# Mutating a minibinder against a Paenibacillaceae Ni2+-binding GTPase

Target, the Ni2+-binding GTPase (possibly one domain of it): MSKDVDPAAYREMLEQANLGDAERQLLLELIDQFEQVSAENDRLRKALLRESSQNRSRMSTKLKEALYE

Starting binder, 90 residues: NAIIIFIIHLIEAIATALILNFKRARALGASEEELERIKKQYKKIVKLIKKLIKAVKKSHGDDEEDKELIKELEEKFEAFKEKVEEAMNQ

Computed backbone of the complex, before any changes:
């Protein structure tokens, strides 16, 4: 999960910010994409943890790097 | 001015998440179709950021304080593309 970006808090800030309509809409779309990417990130992290539990002795450096951000 | 700083931070967060998603999917043995879907998501995000930067420059380009931040935003966007593409091409 991103450390410095909370989508709900930032959506609220954007509603109060003095932004043009185009800027606001594009930024909301970008935040929506970030939420989709973040949800997928969490799903993949959990899947890798299950894989590493089952294949402990064969866990590659590649898998270890993917688990640790 | 605060909004430009926010966009910079958001781009950095997106880069980190995309790189991890691609690396994690690959480590799990994802199909070429799934890896391609992640690349398409990246390309969609690149298009959104390009449009957003254009809108920001149009709205804020005359403000001297914002000009420096806009330059930083453009630099961070180029760095974003470089980092993600390096990860996806390796």
């Amino acid at each position: 999960m991103s450390k410095d970006v909370d989508p709900a808090a930032y959506r609220e800030m954007l509603e109060q910010a003095n932004l043009g309509d185009a800027e606001r809409q594009l930024l909301l779309e970008l935040i929506d994409q970030f939420e989709q990417v973040s949800a997928e990130n969490d799903r993949l992290r959990k899947a890798l943890l299950r894989e590493s539990s089952q294949n402990r002795s064969r866990m590659s450096t590649k898998l270890k790097e993917a688990l640790y951000e | 001015n605060a909004i430009i700083i926010f966009i910079i931070h958001l781009i950095e967060a997106i880069a980190t998440a995309l790189i991890l998603n691609f690396k994690r999917a690959r480590a799990l043995g994802a199909s070429e179709e799934e890896l391609e879907r992640i690349k398409k998501q990246y390309k969609k995000i690149v298009k959104l950021i390009k449009k957003l930067i254009k809108a920001v420059k149009k709205s804020h380009g005359d403000d001297e304080e914002d000009k420096e931040l806009i330059k930083e935003l453009e630099e961070k966007f180029e760095a974003f593309k470089e980092k993600v593409e390096e990860a996806m091409n390796q």

The site is mostly helical. Target Y10, M13, L27, L30, F34 and V37 form a hydrophobic stretch, followed by polar E40, N41 and R43, then L44 and L48. Binder helix 1 runs along this surface, while helix 2 meets a flank that includes target E23, L26 and Q33.

All structures and outcomes here come from comparing computed predictions, not from measurement.

## Trial 1: R24E and R26L

How would R24E with R26L change the binder's engagement with the target?

Result: Predicted engagement is essentially unchanged. Binder E24 loses arginine's contacts with target R45 and the N41 backbone, but still hydrogen-bonds to N41 and touches L44 and L48. Binder position 26 makes no lasting contact either way. The starting design remains the current lead.

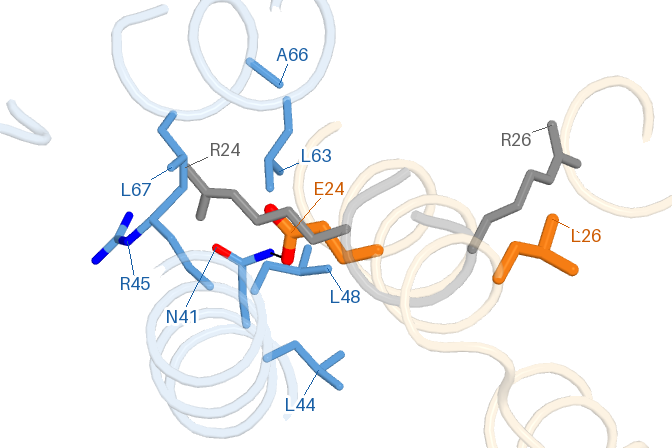
R24E and R26L near target N41, L44, R45 and L48, with old side chains gray, new ones orange and target residues blue. The close-ups each come from a single predicted structure, whose polar contacts are dashed; some don't hold up in repeat predictions, and the text doesn't count them.

## Trial 2: S59Y

Is this binder improved by S59Y?

Result: It appears not; predicted binding hardly changes. The binder trades a hydrogen bond to target E23 for one to N18, and the ring lies against the target's N18–G20 loop. Gain and loss may cancel, and S59 stays.

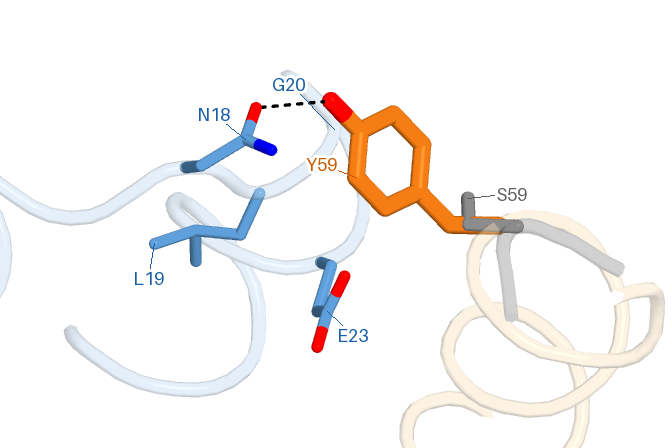
S59Y with target N18, L19, G20 and E23.

## Trial 3: L10V and K51L

After L10V and K51L, how well does this binder bind?

Result: About as well as before, by prediction. The shorter binder V10 keeps target L30 but loses F34, while binder L51 touches target L26 as lysine did. Neither mutation is kept.

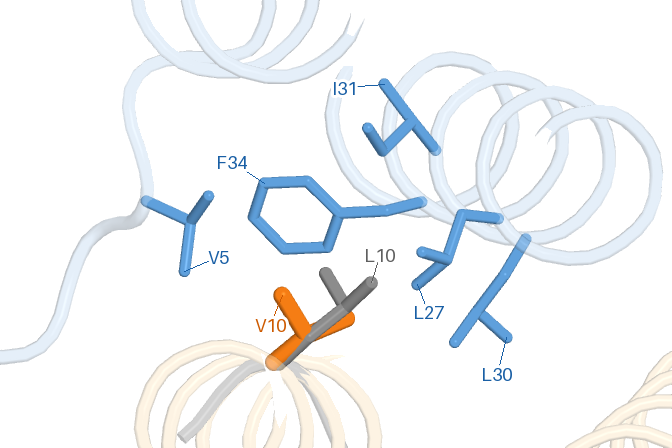
L10V with target L27, L30, I31 and F34.

## Trial 4: A27Q

How would A27Q change engagement?

Result: Modelled engagement stays level. Glutamine rests against target L48, which alanine only grazes, but binder R24 loses a hydrogen bond to target N41. The current lead stands.

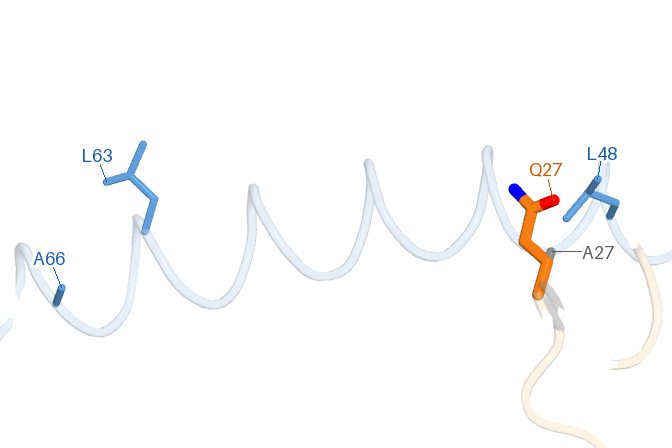
A27Q with target L48, L63 and A66.

## Trial 5: L52W

Is this binder improved by L52W?

Result: It appears so; predicted binding strengthens. On helix 2, tryptophan keeps leucine's contacts with target L26 and L27 and extends to E23. Helix 1 contacts also shift: binder I3 gains target M13, and binder F6 and L10 make new contacts with target Y10, although F6 leaves target L27 and I31. The benefit may therefore be partly indirect. This design becomes the current lead.

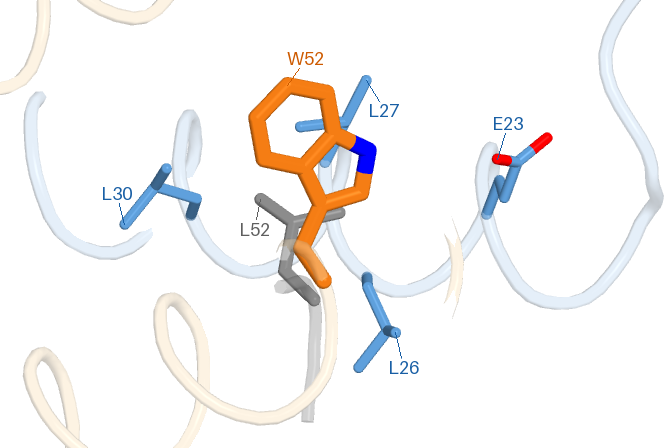
L52W with target E23, L26, L27 and L30.

## Trial 6: W52F and S59R

After W52F and S59R, how well does this binder bind?

Result: Less well than before, by prediction. Binder F52 touches the same target residues as tryptophan, and binder R59 adds a salt bridge to target E23, so the contacts do not explain the decline. Both mutations are dropped.

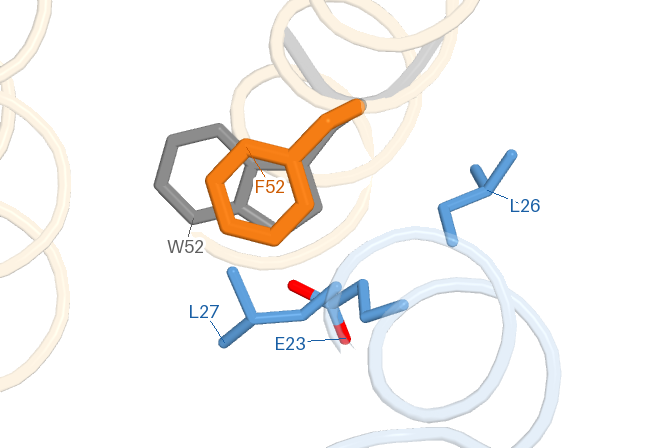
W52F with target E23, L26 and L27.

## Trial 7: L10Y and N21K

How would L10Y with N21K change engagement?

Result: The pair weakens predicted engagement. The new tyrosine reaches further, to target V5 and I31. Lysine, however, loses asparagine's hydrogen bonds to the target's V37 backbone and N41 side chain, and binder R37 loses its salt bridge to target E40. Disturbing this polar cluster may be the cost, though neither mutation is tested alone. Neither is kept.

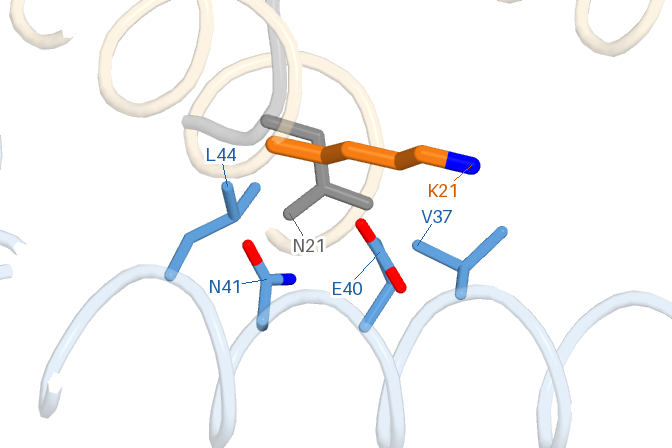
N21K with target V37, E40, N41 and L44.

## Trial 8: A25L and R37D

Is this binder improved by A25L with R37D?

Result: It appears not; predicted binding worsens. Binder L25 touches target L44 just as alanine does, while the short, negative D37 forfeits the salt bridge to target E40. That loss is a plausible cause, but so is added bulk at binder position 25. The current lead stands.

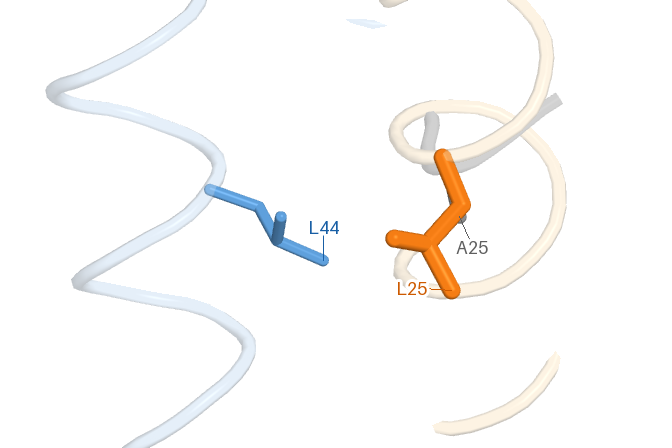
A25L with target L44.

## Trial 9: I7L

After I7L, how well does this binder bind?

Result: It is expected to bind less well. Isoleucine sits against target Y10 and L27, whereas leucine only skims L27 and L30. Binder F6 also loses its backbone hydrogen bond to target Y10. Isoleucine and leucine are equal in size, so branching probably matters. I7 stays.

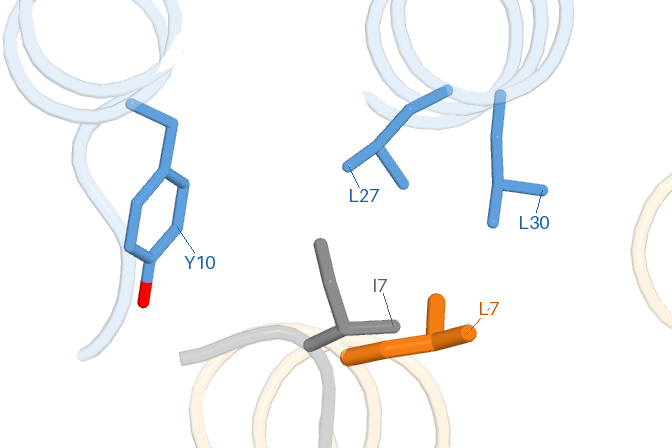
I7L with target Y10, L27 and L30.

## Trial 10: I14L

How would I14L change engagement?

Result: It leaves computed engagement about the same. Both side chains lie against target L30 and F34, suggesting that this spot is less particular about shape than binder position 7. I14 stays.

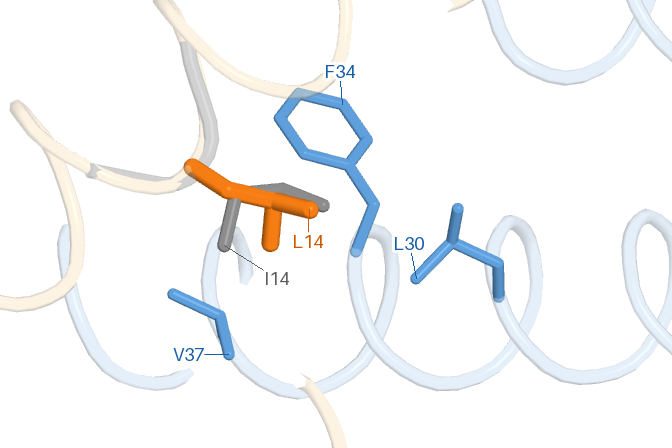
I14L with target L30, F34 and V37.

## Trial 11: F6M and W52L

Is this binder improved by F6M with W52L?

Result: It appears so; modelled binding strengthens. Binder M6 loses the backbone hydrogen bond to target Y10 but still touches Y10 and M13, and now reaches L14. Binder L10 gains target I31, while the restored L52 gives up target E23. A flexible methionine may fit this hydrophobic patch better than a rigid ring. This design, differing from the start only by F6M, becomes the current lead.

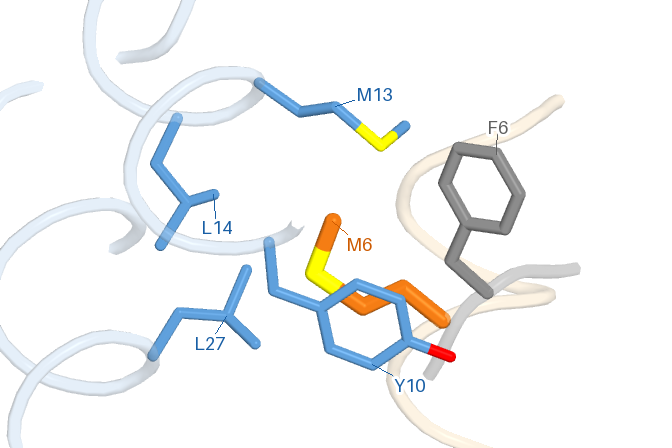
F6M with target Y10, M13, L14 and L27.

## Trial 12: Q41W

After Q41W, how well does this binder bind?

Result: It is predicted to bind about as well. Tryptophan keeps target V37, adds Q36 and E40, and hydrogen-bonds to Q33. Binder N21 meanwhile loses hydrogen bonds to target V37 and N41, perhaps offsetting the gain. Q41 stays.

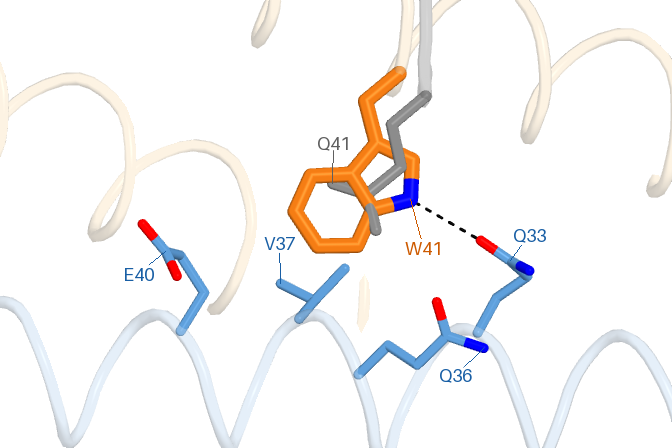
Q41W with target Q33, Q36, V37 and E40.

## Trial 13: R24F and L28I

How would R24F with L28I change engagement?

Result: Predicted engagement barely moves. Binder F24 keeps arginine's neighbours and adds target A66, while binder I28 exchanges target E51 for L44. This end of helix 1 seems tolerant. Neither mutation is kept.

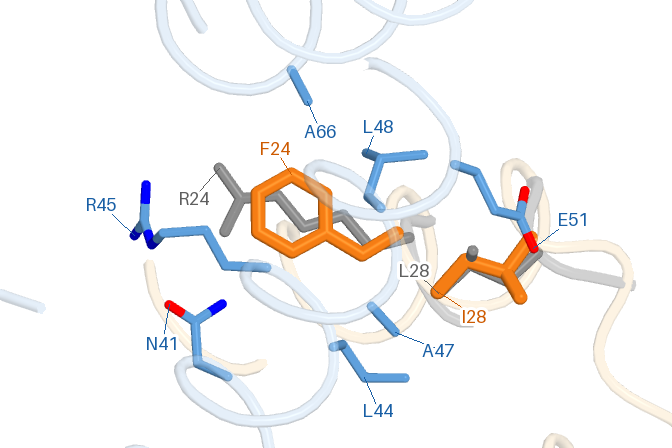
R24F and L28I with target L44, R45, L48, E51 and A66.

## Trial 14: I7V and A13I

Is this binder improved by I7V with A13I?

Result: It appears not; computed binding worsens. Binder I13 adds target V5, but V7 scarcely reaches target L27, and binder L10 loses target I31. The resemblance to I7L points to position 7, though A13I may contribute. Both are dropped.

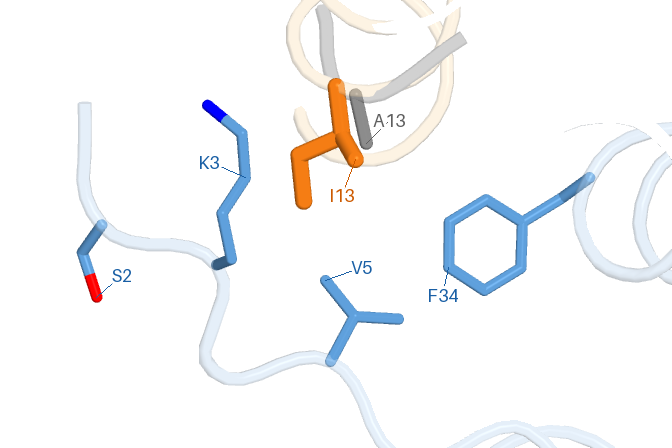
A13I with target S2, K3, V5 and F34.

## Trial 15: K51R

After K51R, how well does this binder bind?

Result: Much as before, in the prediction. Arginine preserves the positive charge and the contact with target L26. Binder E34 loses its salt bridge to target R43 without evident cost. K51 stays.

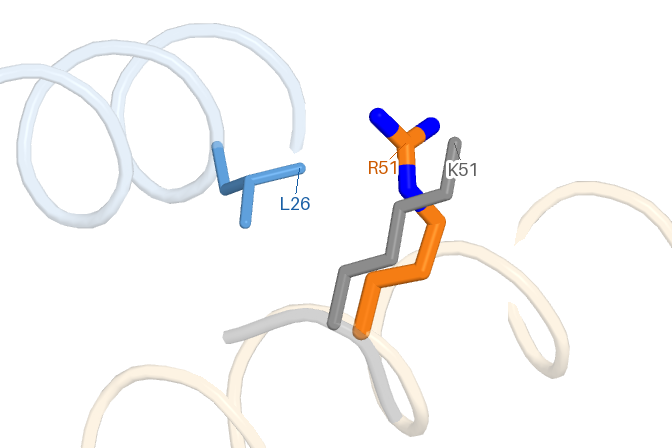
K51R with target L26.

## Trial 16: A2F and M6I

How would A2F with M6I change engagement?

Result: The pair leaves modelled engagement similar. Binder F2 settles against target M13, which alanine only brushes, while binder I6 keeps target Y10 and M13 but loses L14. One change may compensate for the other. The current lead stands.

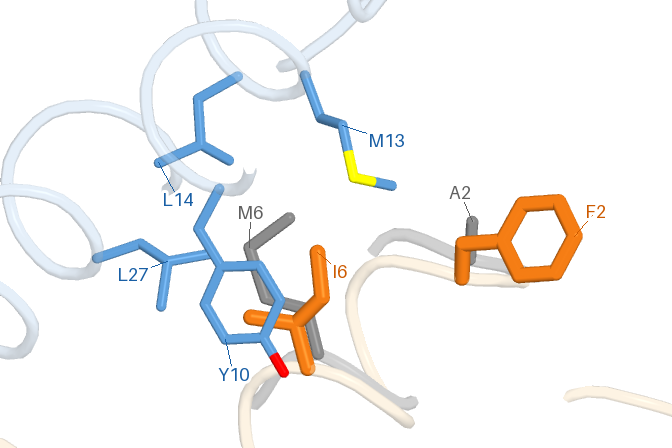
M6I and A2F with target Y10, M13, L14 and L27.

## What this target wants

The best design overall: NAIIIMIIHLIEAIATALILNFKRARALGASEEELERIKKQYKKIVKLIKKLIKAVKKSHGDDEEDKELIKELEEKFEAFKEKVEEAMNQ

Its only net mutation is F6M, which therefore accounts for its large predicted advantage over the start. Its interface is modelled with confidence.

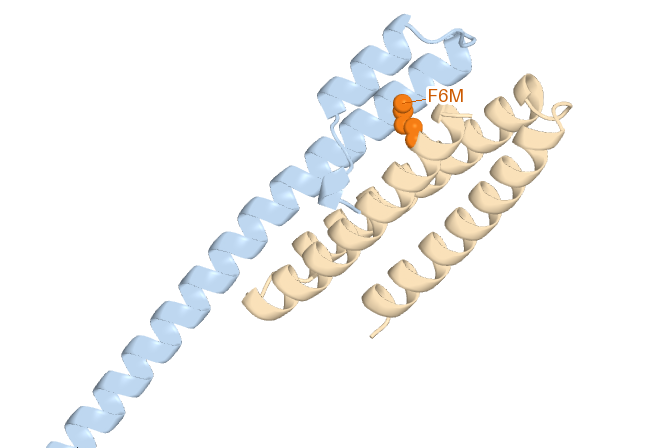
The final complex, with the target pale blue, the binder pale orange and the F6M side chain as orange spheres.

The predictions favor a hydrophobic face on binder helix 1: methionine at 6 against target Y10, M13 and L14, isoleucine at 7 against target L27, and aliphatic side chains at 10 and 14 against target L30 and F34. They also appear to favor keeping binder N21 for hydrogen bonds to target V37 and N41, and binder R37 opposite target E40, though that evidence comes from paired mutations. At binder position 52, tryptophan helps alongside F6, while leucine suffices alongside M6.

The predictions argue against I7L and the pairs I7V/A13I, L10Y/N21K, A25L/R37D and W52F/S59R. Binder positions 24, 27, 28, 41 and 51 accept the changes tried without benefit, so added contact alone is no sign of stronger predicted binding.